# Redesigning a minibinder for a DsrE/DsrF-like protein

The target is a DsrE/DsrF-like family protein from Ferrimicrobium.

Target sequence: MNSDSPNDSKLEAVIQLDTPDQEAWSQVLQQIENLLLEDESASIEVVCSGRGIDLVRRDTTHLSVELNKLANRGVSFVACNNSLRKRAIAQDALFSYVTIVPSAIGELIRAQRDGKAYLKLT

Starting minibinder, the first template: NLEKKIINFLIKIAIKSVKKAESEKEIEKAADTFIKILEKEKISEKILNEVLEILMDISKKLSPKDKKKLKKFLDKVLNKLVEKMKKNQ

In silico complex, binder last:
């Protein structure tokens, strides 16, 4: 009887996103989808800061359906609270599945200490 | 208001059909029916996004069995919507 586990070296990534470039947004989300096709169990976190916050903001993003799809598959979308305050963006302007953290830098450090590879795909 | 009533209606349809489903094939049929309703009623992108977000929130509060079914339902709906958006460019 075969009870072998999947390969333990699953892909783990934390992605920094701080650009307002909508074409870059689409490319990043497509690359995340490609990663999930390669490794269905991949642990992926997207840390949005600065003007990258607009990706996960209901009124500024054009990618609501794509974001929902990835979040439903377990991708973690994270927003920097310092960036929200600096830009006077209310936390409830973000999709409800977005996690708010005190700072993007702190979250990127913690994610890397947890073993995630740091990626900036833009 | 009318938007809130439409949103509540769509949420109830989705949850009811997912809870009734006893197989992956029935979940797939529920997703297809839901998409047809969205298209027939010409549901706006704003209402659709709000419905999808609320369904995601609800999934976190469901039993493990119903949560798994709702997430599968959402995966099929969202995949088809993304496919349609890509083909319409």
């Amino acid at each position: 009887m075969n009870s072998d586990s999947p390969n333990d070296s699953k892909l783990e990534a934390v992605i920094q996103l701080d650009t307002p470039d909508q074409e870059a947004w689409s490319q990043v989300l497509q690359q995340i989808e490609n990663l999930l096709l390669e490794d269905e169990s991949a642990s992926i976190e997207v840390v949005c800061s600065g003007r990258g916050i607009d990706l996960v903001r209901r009124d500024t993003t054009h990618l609501s359906v794509e974001l929902n799809k990835l979040a439903n598959r377990g991708v973690s979308f994270v927003a920097c609270n310092n960036s929200l305050r600096k830009r006077a963006i209310a936390q409830d302007a973000l999709f409800s599945y977005v996690t708010i953290v005190p700072s993007a830098i702190g979250e990127l450090i913690r994610a890397q200490r947890d073993g995630k590879a740091y990626l900036k795909l833009t | 208001n009318l938007e809130k009533k439409i949103i509540n209606f769509l949420i109830k349809i989705a949850i009811k059909s997912v809870k009734k489903a006893e197989s992956e094939k029935e979940i797939e049929k529920a997703a297809d029916t839901f998409i047809k309703i969205l298209e027939k009623e010409k549901i706006s992108e704003k209402i659709l996004n709000e419905v999808l977000e609320i369904l995601m929130d609800i999934s976190k509060k469901l039993s493990p069995k119903d949560k798994k079914k709702l997430k599968k339902f959402l995966d099929k709906v969202l995949n088809k919507l993304v496919e349609k958006m890509k083909k319409n460019q």

All structures and binding outcomes here are computational predictions, and none has been measured.

## Step 1

Problem: Is predicted binding enhanced by changing the binder with Leu52Phe and Met56Phe?

Solution: Yes, enhanced, and this becomes the template. On binder helix 3, Phe52 rests against target Asn68, which leucine only grazed. Phe56 keeps methionine's contacts with target Asn72 and Tyr97, trading Ala71 for Asn68. Broad rings may cover this surface better, though neither change can take sole credit.

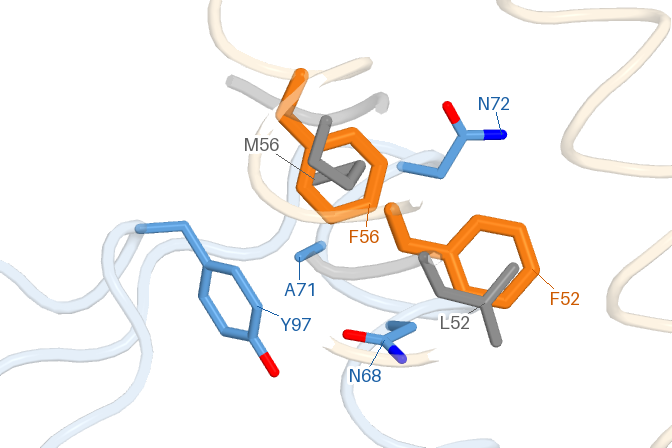
Leu52Phe and Met56Phe, with old side chains gray, new ones orange, and target Asn68, Ala71, Asn72 and Tyr97 blue. Only one of the repeated predictions is pictured each time, with dashes for its possible hydrogen bonds; the text counts only contacts that most of the models share.

## Step 2

Problem: Suppose Glu53Ile and Asn79Glu were present. Would we expect a poorer binder?

Solution: Yes, a far poorer one, with no reliable placement on the target. In the template, Glu53 on helix 3 forms a salt bridge with target Arg58, hydrogen-bonds to Ser96 and lies against Phe95. Isoleucine's side chain cannot make those polar links. Binder Asn79, on helix 4, hydrogen-bonds to target Lys69 and Arg73, so its replacement may also hurt.

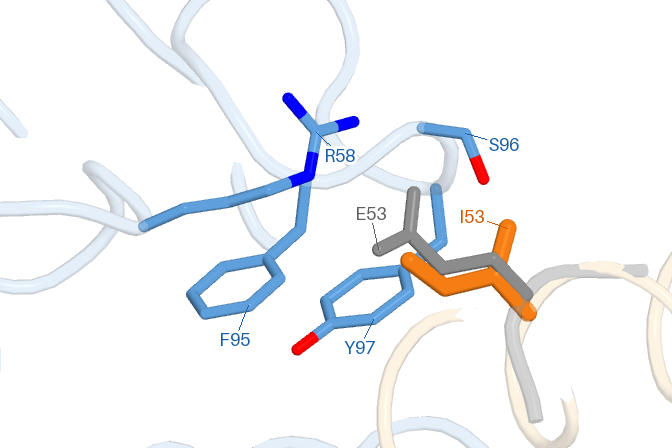
Glu53Ile laid onto the template's pose, near target Arg58, Phe95 and Ser96.

## Step 3

Problem: Does Phe52Trp with Phe56Met improve predicted binding, or is it a liability?

Solution: It's a severe liability, and no convincing complex emerges. Both template rings touch target Asn68, with Phe56 also reaching Asn72 and Tyr97. Since the starting binder docks with Met56, the bulky tryptophan is the likelier culprit.

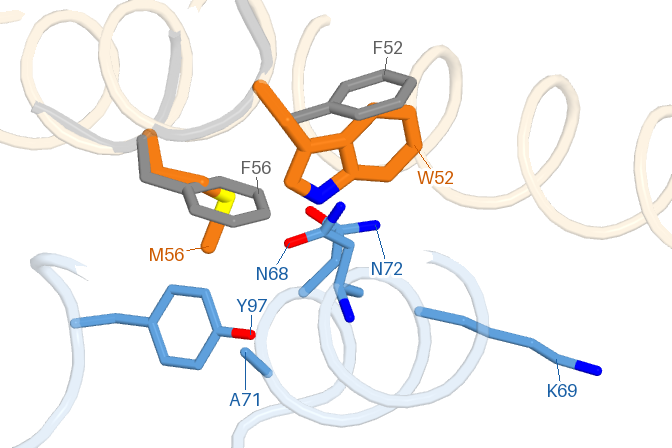
Phe52Trp and Phe56Met laid onto the template's pose, near target Asn68, Asn72 and Tyr97.

## Step 4

Problem: Which bin fits the prediction for Phe56Gln with Leu81Phe: stronger binder, weaker binder, or no change?

Solution: No change to speak of, so the template stays. Gln56 loses the ring's contact with target Asn68 but still meets Asn72 and Tyr97, suggesting that this polar patch can accept an amide. Binder residue 81, on helix 4, only skims target Val65 either way.

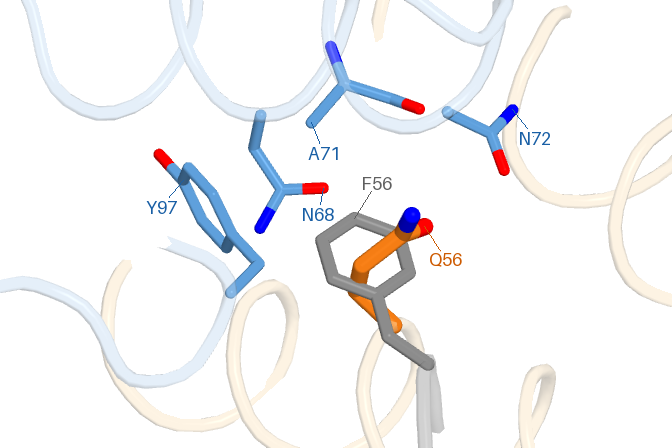
Phe56Gln beside target Asn68, Ala71, Asn72 and Tyr97.

## Step 5

Problem: Could you tell me whether Leu48Ala with Val82Ile improves predicted affinity?

Solution: Yes, predicted affinity improves, and both changes join the template. On helix 4, Ile82 keeps valine's contacts with target Val65 and Glu66 and also reaches Lys69, plausibly because its extra carbon extends the nonpolar packing. Binder residue 48, on helix 3, has no lasting target contact in either form, but could contribute indirectly. Elsewhere, binder Asp57 gains a hydrogen bond to target Ser96, while binder Asn49 gives up hydrogen bonding and simply rests against target Ser64.

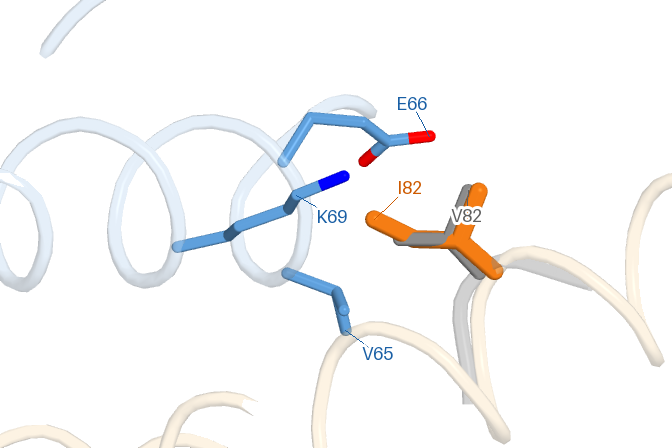
Val82Ile beside target Val65, Glu66 and Lys69.

## Step 6

Problem: Is modelled binding enhanced by the variant with Phe52Gln and Asp75Gln?

Solution: No, greatly diminished, and the binder's position becomes uncertain. The template's Phe52 only brushes target Asn68, while its Asp75, on helix 4, forms a salt bridge with target Arg73. Neutral glutamine cannot replace that charge pairing, though losing the ring may matter too.

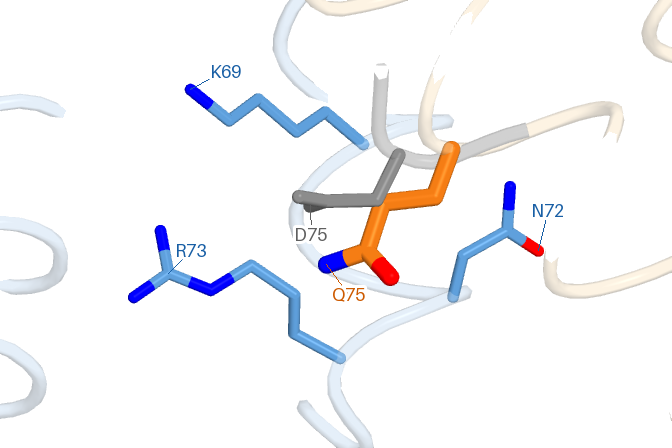
Asp75Gln beside target Lys69, Asn72 and Arg73.

## Step 7

Problem: Suppose the binder carried Lys5Asn and Glu53Asp. Would its predicted binding be poorer?

Solution: Yes, far poorer. Residue 5, on binder helix 1, has no stable target contact before or after. Asp53 retains glutamate's links to target Arg58, Phe95 and Ser96, although binder Lys71 loses a hydrogen bond to target Asn72. The shorter acid may strain the fit, but the contacts don't explain so large a drop.

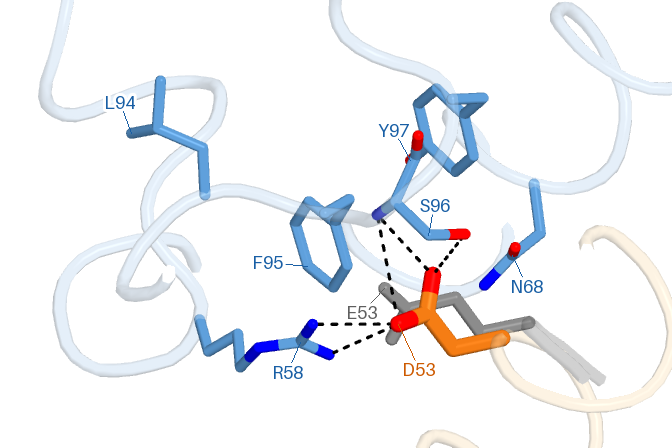
Glu53Asp beside target Arg58, Phe95 and Ser96.

## Step 8

Problem: Does Ser44Asp with Asn49Gln improve computed binding, or is it a liability?

Solution: It's a liability. Binder residue 44 sits in a loop and engages the target steadily in neither form. On helix 3, Gln49 keeps asparagine's contact with target Ser64, adds a hydrogen bond to it and reaches Phe95. These added contacts leave the decline unexplained.

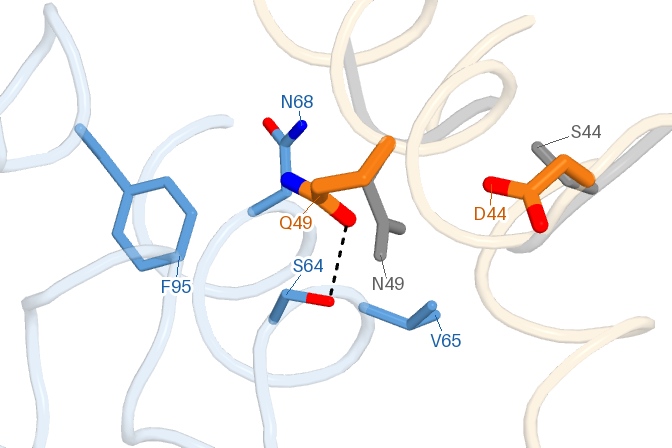
Ser44Asp and Asn49Gln, shown with target Ser64, Val65, Asn68 and Phe95.

## Step 9

Problem: Where do the predictions sort Leu78Met with Asn79Asp: stronger binder, weaker binder, or no change?

Solution: Weaker binder, by a wide margin. On helix 4, Met78 adds target Asn72 to leucine's contacts with Val65, Asn68 and Lys69. Binder Asp79 turns a hydrogen bond with target Lys69 into a salt bridge. However, binder Asp57 and Lys71 lose hydrogen bonds to target Ser96 and Asn72, respectively, so local gains may come at the expense of the wider fit.

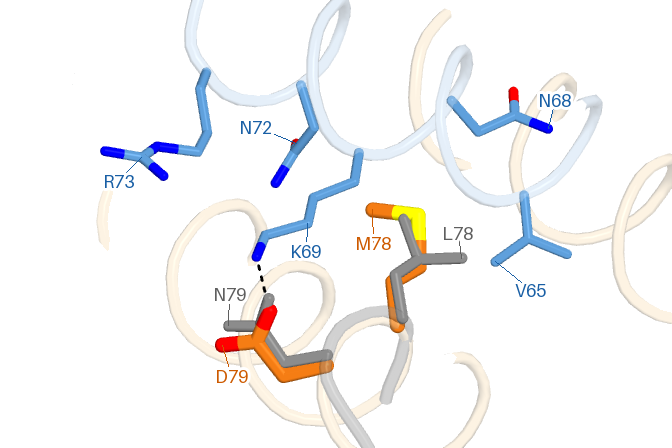
Leu78Met and Asn79Asp beside target Val65, Asn68, Lys69 and Asn72.

## Step 10

Problem: Can you say whether Asn49Thr with Lys71His improves the expected affinity?

Solution: No, expected affinity drops sharply. Thr49 stays against target Ser64 and adds a hydrogen bond. On helix 4, His71 still touches target Asn72 and bonds to it through the binder's backbone, but lysine's other hydrogen bonds to that residue disappear. Histidine may lack the reach and flexibility to make them.

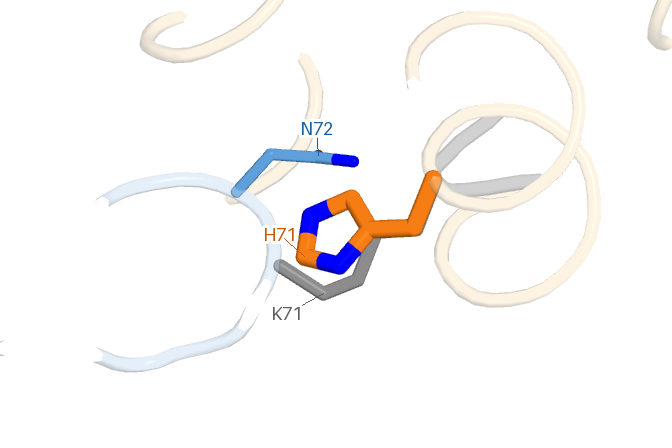
Lys71His beside target Asn72.

## Step 11

Problem: Is predicted binding enhanced by Lys71Ile together with Leu78Phe?

Solution: No, heavily diminished, with no trustworthy docking arrangement. Isoleucine has no amino group to reproduce lysine's side-chain bonds to target Asn72. A rigid phenylalanine may also crowd the spot where leucine nestles among target Val65, Asn68 and Lys69. Either change could be responsible.

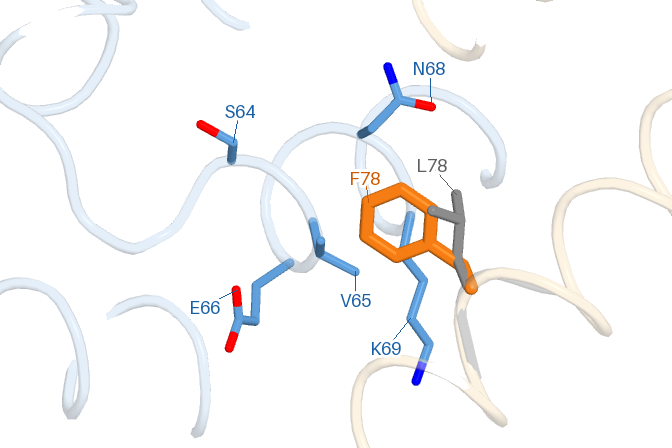
Leu78Phe laid onto the template's pose, near target Val65, Asn68 and Lys69.

## Step 12

Problem: Suppose Phe56Tyr and Met85Lys were present. Would the prediction be for a poorer binder?

Solution: No, a better one, which becomes the template. Tyr56 sits against target Ala71, Asn72 and Tyr97, just as phenylalanine does. Near the end of helix 4, Met85 hardly reaches target Val65 and Glu66, whereas Lys85 forms a salt bridge with Glu66 and a hydrogen bond to the backbone of target His62. These polar links are an appealing explanation, though tyrosine may share the credit.

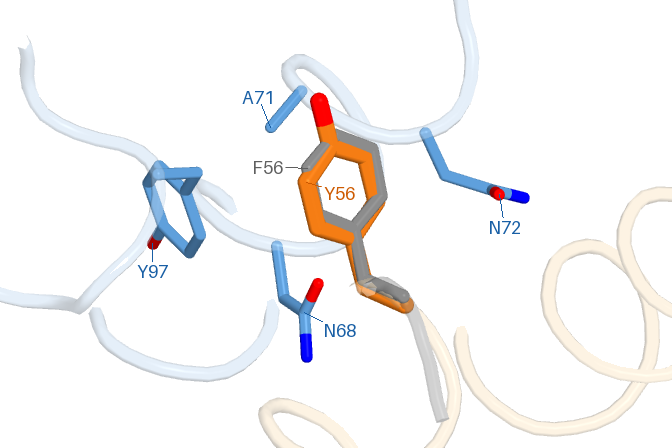
Phe56Tyr beside target Asn68, Ala71, Asn72 and Tyr97.

## Step 13

Problem: Does Glu53Asp with Lys71Leu improve modelled binding, or is it a liability?

Solution: It's a major liability. Asp53 again preserves the contacts with target Arg58, Phe95 and Ser96. Leu71 stays against target Asn72 but lacks lysine's side-chain hydrogen bonds, and binder Leu74 loses its packing there. Both Asp53 variants fare badly, hinting that glutamate's length matters, although neither tests it alone.

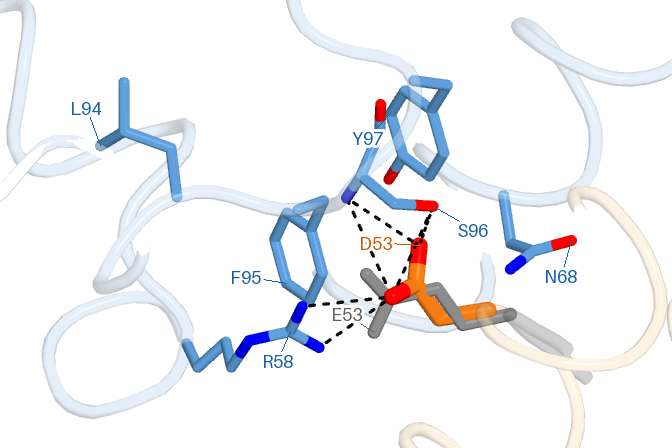
Glu53Asp among target Arg58, Phe95, Ser96 and Tyr97.

## Step 14

Problem: Which predicted bin takes Asp57Leu with Lys85Gln: stronger binder, weaker binder, or no change?

Solution: Weaker binder. On helix 3, Leu57 merely grazes target Ser96, where aspartate makes a hydrogen bond. Gln85 gives up lysine's links to target His62 and Glu66, leaving only faint contact with Val65 and Glu66. Either loss of polar pairing could account for the decline.

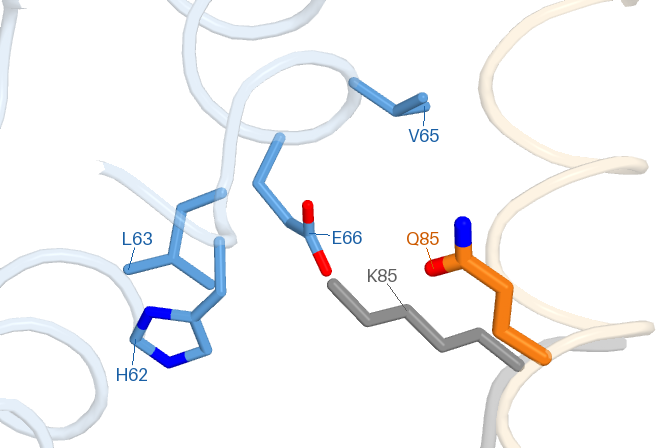
Lys85Gln beside target His62, Val65 and Glu66.

## Step 15

Problem: Would you tell me whether Phe52Tyr with Lys85Asn improves computed affinity?

Solution: No, computed affinity drops steeply, and no dependable bound structure results. The template's Phe52 bonds to target Asn68 through its own backbone, so an added ring hydroxyl offers no obvious help. Asn85 is uncharged and probably too short to replace lysine's links to target His62 and Glu66.

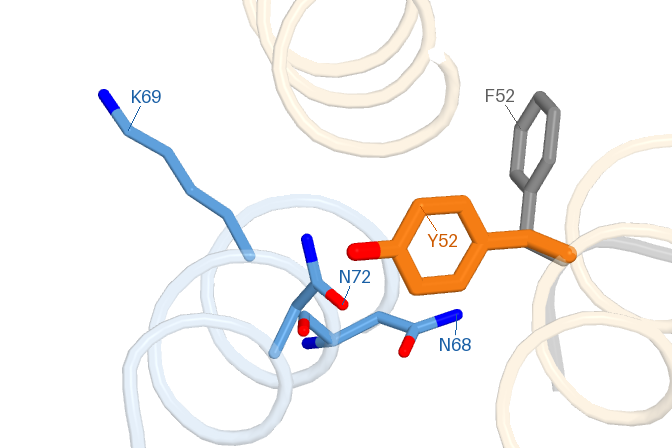
Phe52Tyr laid onto the template's pose, near target Asn68, Lys69 and Asn72.

## Step 16

Problem: Is binding predicted to be enhanced by Tyr56Met with Asp75Ser?

Solution: No, diminished. Met56 keeps tyrosine's contacts with target Ala71, Asn72 and Tyr97 and adds Asn68. Ser75 loses the salt bridge to target Arg73 and only brushes Asn72. The missing charge is a plausible cause, but the ring is gone too, as is binder Asp57's hydrogen bond to target Ser96.

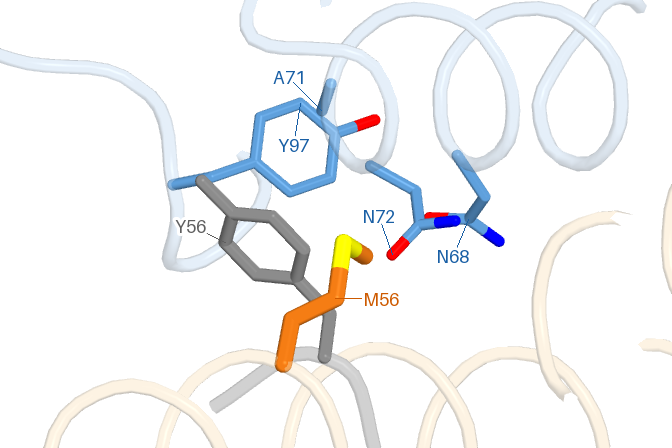
Tyr56Met beside target Asn68, Ala71, Asn72 and Tyr97.

## Step 17

Problem: Suppose the template had Glu53Tyr and Asp75Tyr. Would we predict a poorer binder?

Solution: Yes, a much poorer one, with no clear seat on the target. The changes remove the acids that pair with target Arg58 and Arg73. Bulky, neutral tyrosines are probably poor substitutes opposite these positive charges.

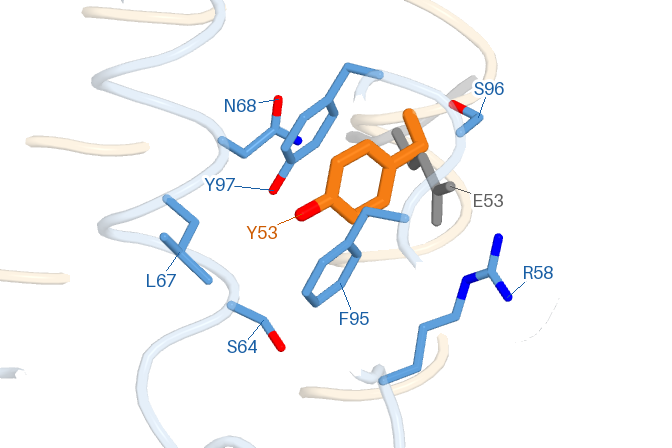
Glu53Tyr laid onto the template's pose, near target Arg58, Phe95 and Ser96.

## Step 18

Problem: Does Glu53Arg with Asp75Ser improve predicted binding, or is it a liability?

Solution: It's a serious liability, and the complex cannot be modelled with confidence. Arg53 puts a positive charge where glutamate pairs with target Arg58, likely turning attraction into repulsion. Ser75 also removes the charged partner of target Arg73.

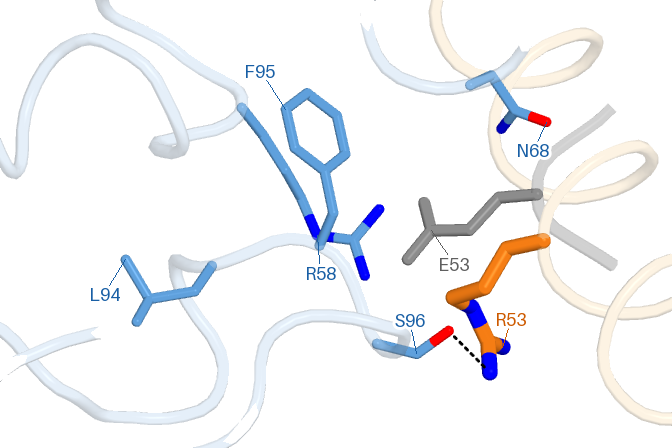
Glu53Arg beside target Arg58, Phe95 and Ser96.

## The best design

The template from step 12 is the best overall. It carries Leu48Ala, Leu52Phe, Met56Tyr, Val82Ile and Met85Lys, has a confidently modelled interface, and is predicted to bind far better than the starting design.

Final sequence: NLEKKIINFLIKIAIKSVKKAESEKEIEKAADTFIKILEKEKISEKIANEVFEILYDISKKLSPKDKKKLKKFLDKVLNKLIEKKKKNQ

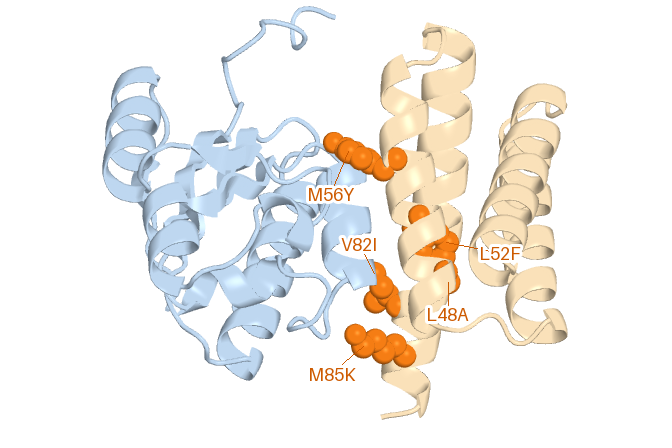
The final complex, with the target pale blue, the binder pale orange and side chains that differ from the start as orange spheres.

## What this target wants

The predictions favor a binder whose helices 3 and 4 cover the target helix from Ser64 to Arg73 and the adjoining loops. Because the changes come in pairs, preferences at single positions are inferences.

Matching charges is the clearest theme. The favored binder sets Glu53 against target Arg58, Asp75 against target Arg73, and Lys85 against target Glu66. Hydrogen bonds fill in around them: binder Glu53 and Asp57 hold target Ser96, the binder's long Lys71 reaches target Asn72, and its neutral Asn79 meets target Lys69.

For packing, the predictions favor phenylalanine at binder position 52, beside target Asn68, and an aromatic ring at 56, over target Ala71, Asn72 and Tyr97, though glutamine appears tolerable at 56. The binder's aliphatic Leu78 and Ile82 suit the surface around target Val65 and Lys69, while its Leu74 and Asn49 rest on target Asn72 and Ser64, respectively.

The predictions argue against replacing binder Glu53, even with aspartate, or swapping Phe52 for something larger or more polar. They also disfavor variants that remove the charge at binder positions 57, 71, 75 or 85, put an acid at 79, or lengthen or enlarge Leu78. Extra contacts at one position are no guarantee of better predicted binding, so judge each change across the whole interface.